The binder covers a surface made mostly of loops, with a few strand residues and one helix residue, where exposed hydrophobic side chains lie among polar and acidic ones. This surface belongs to a bacterial VapC45 PIN like domain-containing protein, and the binder is a 71-residue minibinder that meets it with two helices. Every structure and binding effect described here is computed, and none has been measured in an experiment.

Target sequence: MVNLLNPELRVRDLRKLVAPYLHEVKWDRGVDETSEWVLASHEDNAHKSNLISWLNSKNISGTFEVIITDKAWSNLRYLNWSQLLFGLASYFDQENILIISSDRTWVMEYSPQQIVRFGQW

Starting binder sequence: SLAEALQNARDEAMLNAMIKIFATMLSILERAEDKNSEDYRRIAAFKEVFDQEFEDFVQAVRARRRRQRAQ

In silico complex, binder last:
Amino acid sequence: MVNLLNPELRVRDLRKLVAPYLHEVKWDRGVDETSEWVLASHEDNAHKSNLISWLNSKNISGTFEVIITDKAWSNLRYLNWSQLLFGLASYFDQENILIISSDRTWVMEYSPQQIVRFGQW
Amino acid sequence: SLAEALQNARDEAMLNAMIKIFATMLSILERAEDKNSEDYRRIAAFKEVFDQEFEDFVQAVRARRRRQRAQ
């Protein structure tokens, strides 16, 4: 069982546990089911509502810890799921980011085109 | 207004089309067996340009929606 919260893990250790395995992720279908990508705009009420409903359907506990990183692994942050959902607009902005479950069982990828996907190992 | 509603519908249709193109090109590049082929390089170069145009269109839609709210 992988535990990304282990305080003995350095950033490069975290990267080694995640990055080589991203190609193995099975991406869930998005809201419209024609692709895995979901519109993540927070300035459109329908996009926001659809995104939140879709994320809620993943049944992740609000206290569950996640790691947010850029694609270069230069800026890491630790949050819980509730904090992520409350602050989505601040994280879903101009950079590619990965959001990784602390047990490395699922991952989200946000792209600057304001689209996001959710997948599982 | 009716004009705004029509513009918003056109924007939505374009966003959905661009997502489909984005996802399709990504799948083609990820599944390619020969990533050194000329065909691969052409598709990868097109995707790079497309991704930027998609991002720019998203920003144009955001600017349009801000103007609608300011009225």

Each variant is made from, and compared with, the current lead, which at first is the starting design. Edits carry forward only when their variant becomes the lead.

What does I43T do, at a helix 2 position where the binder's isoleucine has no lasting contact with the target?

The variant ranks higher and becomes the current lead. Threonine makes no lasting contact either, so the interface contacts do not explain the gain.

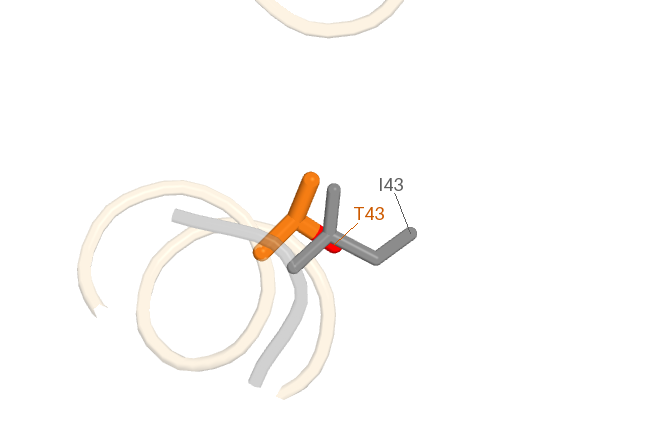
The I43T site, with the old side chain gray and the new one orange; target residues are blue in close-ups, but none is near enough to appear here. Here and below, any dashes link polar atoms that lie close in one sampled model; only those that persist from model to model count as bonds in the text.

How do F54Y and R69K fare together on helix 2, where F54 rests against the target's Q113 and I115 and R69 only grazes its E43?

The pair is predicted to impair binding severely, and the variant cannot be placed on the target with confidence. Tyrosine's added hydroxyl may be hard to accommodate where the ring packs, but its effect cannot be separated from that of R69K.

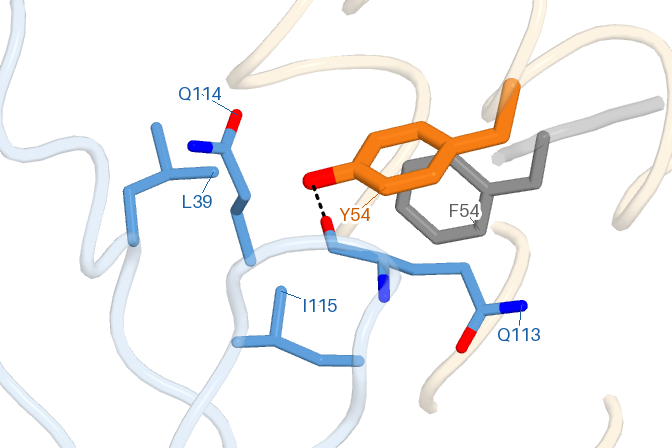
F54Y beside the target's L39, Q113, Q114 and I115.

On helix 2, E55 lies against the target's P112. What happens when E55D shortens it by one carbon?

The variant ranks far lower. D55 only brushes the target's P112 and Q113, and a hydrogen bond gained between the binder's R69 and the backbone of target E43 does not compensate. Since the charge is unchanged, the reach of glutamate is probably what matters.

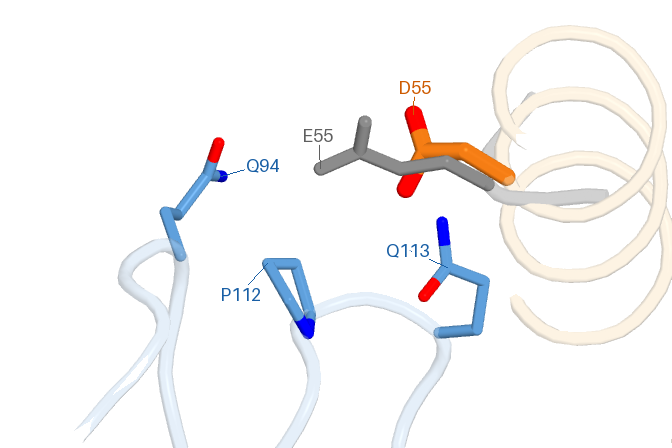
E55D with the target's Q94, P112 and Q113.

F22 on helix 1 sits against the target's W37 and I115, while R62 on helix 2 contacts its E43 and Q114 and forms a salt bridge with E43. What follows from combining F22Q and R62K?

The combination is predicted to be very harmful, and no reliable bound arrangement emerges. Replacing an aromatic ring with a polar amide on a hydrophobic surface seems the likelier cause, since lysine keeps arginine's charge, but this variant isolates neither edit.

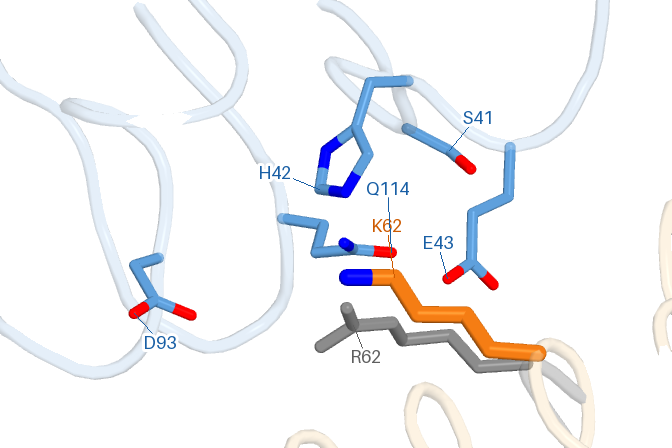
R62K, with the variant overlaid on the earlier design's pose, near the target's S41, H42, E43 and Q114.

What is the effect of L15A, at a helix 1 leucine that packs against the target's L39?

It ranks far below the current lead. A15 still contacts L39, but farther along the helix the binder's L26 loses its contact with the target's W37. Leucine's bulk may help seat the whole helix, so that trimming it is felt several turns away.

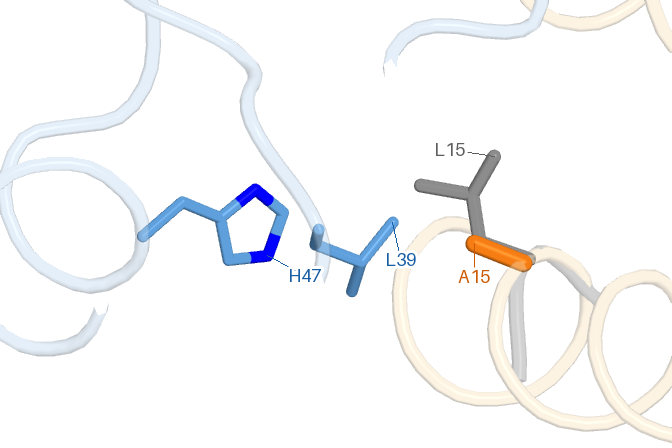
L15A with the target's L39 and H47.

V58 on helix 2 nestles against the target's Q113 and Q114. How does V58I, which adds a single carbon, compare?

The edit is predicted to impair binding greatly. I58 keeps the contact with Q114 but loses Q113. Elsewhere, the binder's E55 gains a hydrogen bond to target Q113 and its R69 gains one to the backbone of target E43. The space may fit valine so closely that a larger side chain shifts the helix, at a cost the new bonds do not repay.

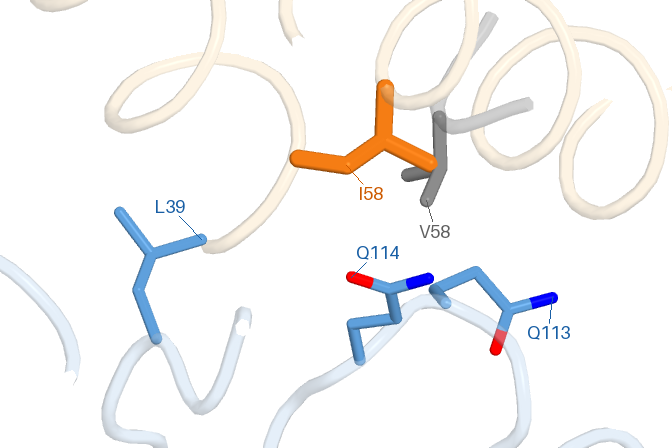
V58I among the target's L39, Q113 and Q114.

What about V58K, which puts a long, charged side chain where valine meets the target's Q113 and Q114?

This variant ranks far lower, and its position on the target is uncertain. A snug site would explain both edits at this position, and lysine would also pay for moving its charge away from water.

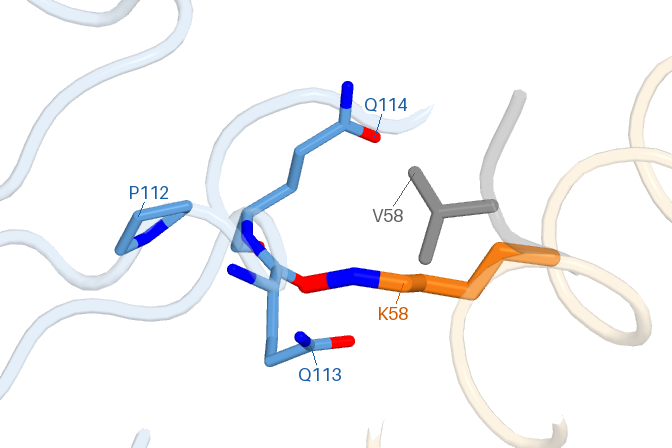
V58K with the target's P112, Q113 and Q114.

D51 on helix 2 makes a backbone hydrogen bond to the target's Q113. How does the design respond to D51L?

The edit is predicted to be highly harmful, leaving no dependable model of the complex. Leucine has the same backbone atoms, so that bond alone does not explain the result. Aspartate's small size or polarity may be what allows such a close approach.

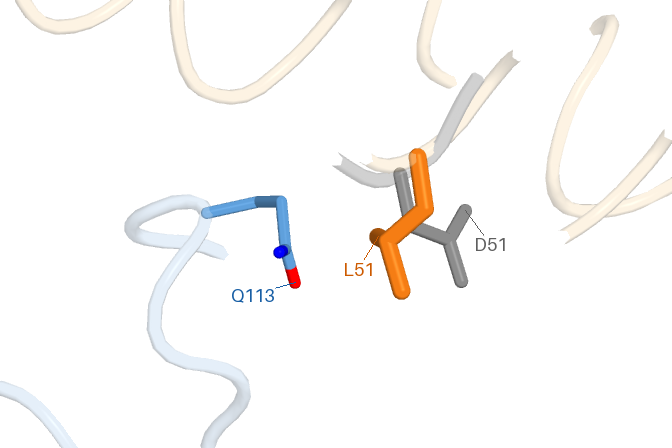
D51L next to the target's Q113.

Where does F22L rank, with an aliphatic side chain replacing the helix 1 ring that contacts the target's W37 and I115?

It ranks much lower, and the binder finds no convincing placement. As this edit stands alone, it suggests that hydrophobicity is not enough here. The broad, flat ring probably covers the tryptophan and isoleucine in a way that leucine cannot.

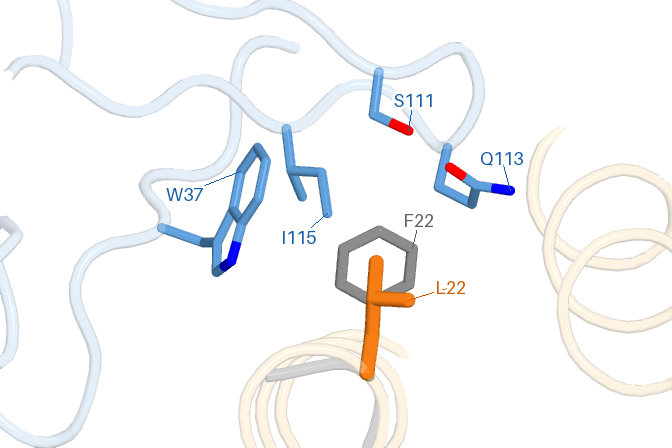
F22L, with the variant superimposed on the earlier design's pose, beside the target's W37, S111, Q113 and I115.

What comes of pairing L15P with R65E, given that L15 on helix 1 touches the target's L39 and R65 on helix 2 forms a salt bridge with its D44?

Together they are predicted to impair binding sharply, and the complex cannot be modelled with confidence. Proline tends to break a helix, and glutamate would turn an attraction to D44 into a repulsion. Either or both could be responsible.

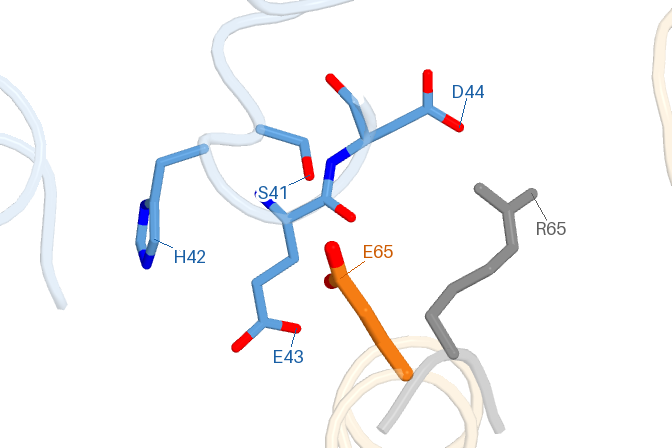
R65E, with the variant overlaid on the earlier design's pose, near the target's S41, H42, E43 and D44.

How does L15Q fare, offering the target's L39 a polar side chain of roughly leucine's size?

The variant ranks lower, though the drop is smaller than with alanine. Q15 still lies against L39. Its methylene groups probably supply some of leucine's packing, while its amide is a poorer partner for a hydrophobic residue.

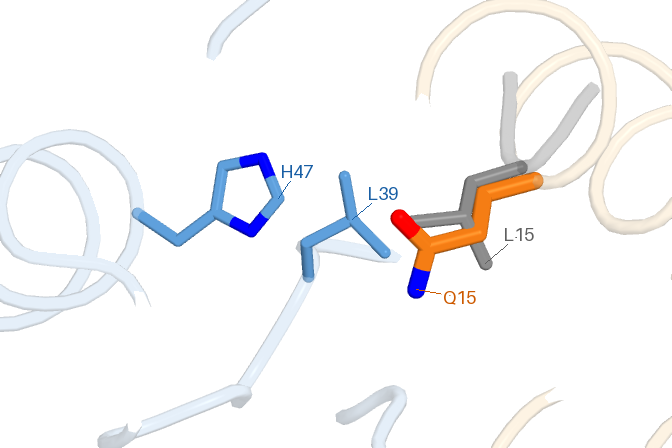
L15Q with the target's L39 and H47.

On helix 1, N16 just reaches the target's L39, and I19 packs against its L39 and I115. What do N16Q and I19V do together?

They are predicted to improve binding, and both join I43T in the current lead. Q16 lightly touches the target's D32 and L39, while V19 keeps L39 and gives up I115. The contacts offer no clear reason for the gain, and neither edit can be credited alone.

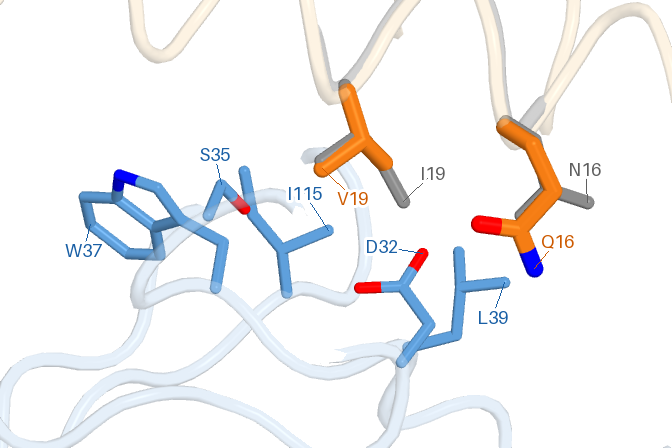
N16Q and I19V with the target's D32, S35, W37, L39 and I115.

In this lead, E55 on helix 2 still rests on the target's P112. What does E55D do in the new setting?

It again ranks lower, although less steeply than before. D55 once more makes only glancing contact with the target's P112 and Q113. The same direction in two backgrounds supports the idea that this position needs the longer side chain.

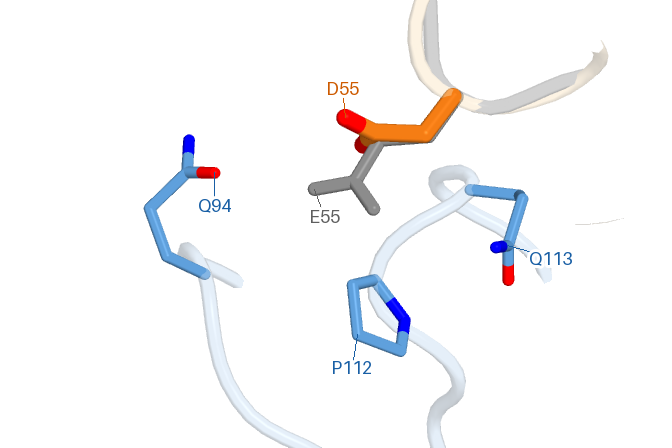
E55D beside the target's Q94, P112 and Q113.

What happens when L15S replaces the helix 1 leucine facing the target's L39 with serine?

A large loss of binding is predicted. S15 scarcely reaches L39, though the binder's E55 gains a contact with the target's Q113. Taken with alanine and glutamine, serine suggests that position 15 needs bulk first and hydrophobic character as well.

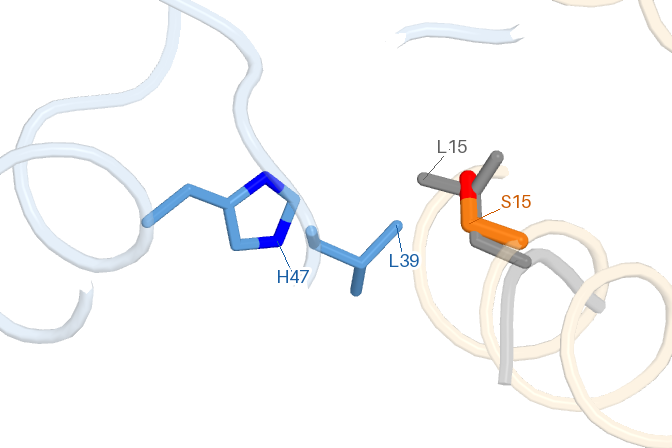
L15S with the target's L39 and H47.

On helix 1, Q16 skims the target's D32 and L39, and F22 lies against its W37 and I115. How does a variant with Q16R and F22N compare?

It ranks far lower and has no trustworthy bound position. Loss of the ring would fit the other two variants that replace F22, although arginine at position 16 may contribute too.

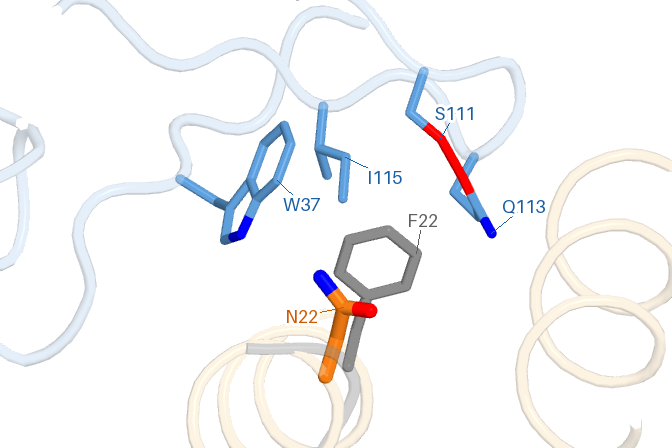
F22N among the target's W37, S111, Q113 and I115.

R62 on helix 2 both packs against the target's E43 and forms a salt bridge with it. What is the result of R62L?

The edit is predicted to be helpful and is carried into the current lead. L62 keeps the packing against E43 without the salt bridge. The binder's R66 now also packs against E43, and its F22 gains a contact with the target's Q113 as its V58 loses one. Position 62 apparently needs no charge, perhaps because R66, one turn along the helix, can pair with the glutamate while leucine covers its nonpolar stem.

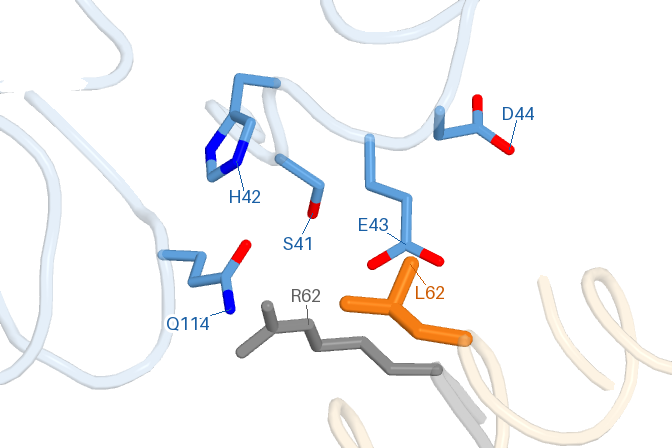
R62L with the target's S41, H42, E43, D44 and Q114.

What does D51Y do at the helix 2 position that makes a backbone hydrogen bond to the target's Q113?

The variant ranks far below the current lead, with no clear placement on the target. Tyrosine, like leucine, is larger than aspartate and uncharged, so either crowding or loss of the charge could account for both results.

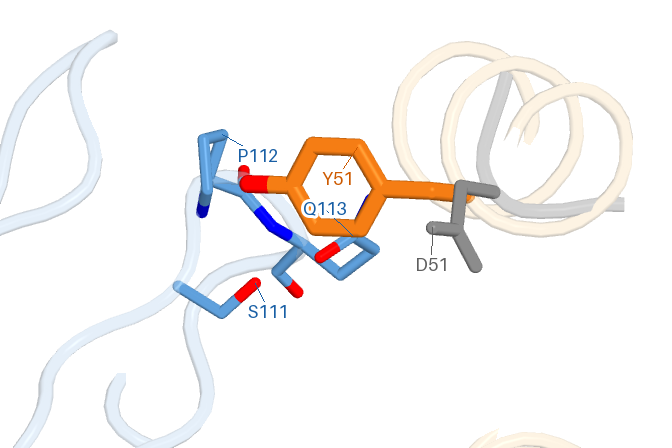
D51Y, with the variant superimposed on the earlier design's pose, near the target's S111, P112 and Q113.

A23 on helix 1 makes only faint contact with the target's S35, E36 and W37. How does A23V affect the design?

It is predicted to be strongly harmful, and no bound structure can be assigned with confidence. Alanine may sit where the helix passes too near the target loop to admit a branched side chain. Valine's weaker preference for helices could add to the cost.

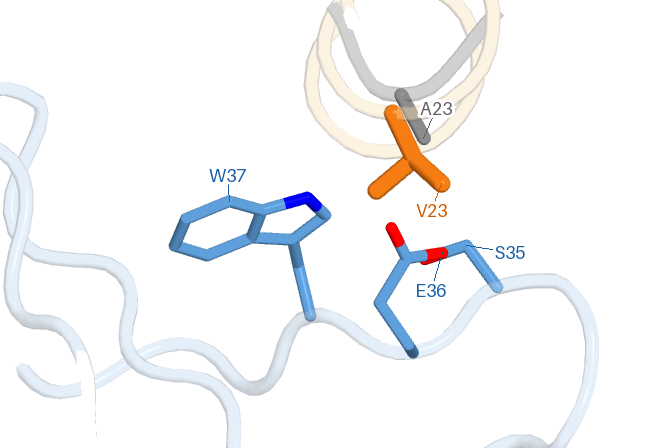
A23V beside the target's S35, E36 and W37.

The best design overall carries I43T, N16Q, I19V and R62L. It ranks far higher than the starting design, and its interface is predicted with confidence.

Final binder sequence: SLAEALQNARDEAMLQAMVKIFATMLSILERAEDKNSEDYRRTAAFKEVFDQEFEDFVQAVLARRRRQRAQ

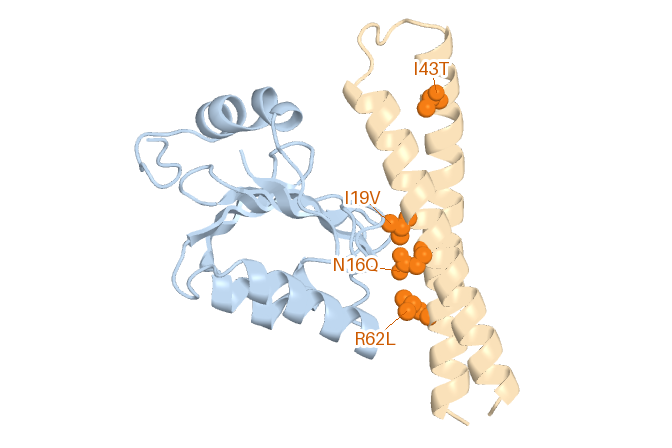
The whole final complex, with the target pale blue, the binder pale orange and the side chains that differ from the start shown as orange spheres.

The predictions favor a binder whose first helix covers the target's W37, L39 and I115 with closely fitted hydrophobic side chains. That means an aromatic ring at binder position 22 and a full-sized leucine at 15, accompanied by L26, with a small alanine at 23. Q16 and V19 are favored as a pair, and away from the interface threonine is preferred to isoleucine at 43. In the final model, the binder's E12, K20 and E30 add polar links to the target's H47, T34 backbone and R117 respectively, though no variant tests them.

On the second helix, the predictions favor D51, F54, E55 and V58 against the target's stretch from P112 to I115: a small acidic residue, an aromatic ring, a longer acidic residue and a compact hydrophobic one. Farther along, they favor leucine at 62 against the target's E43, with the binder's R65 and R66 forming salt bridges to target D44 and E43. The case for F54 and R65 rests on their contacts and on paired edits, and that for R66 on contacts alone. The changes to avoid in the binder are removing the ring at 22, shrinking 15 or making it polar, shortening 55, and enlarging 23, 51 or 58, even when the substitution looks chemically mild.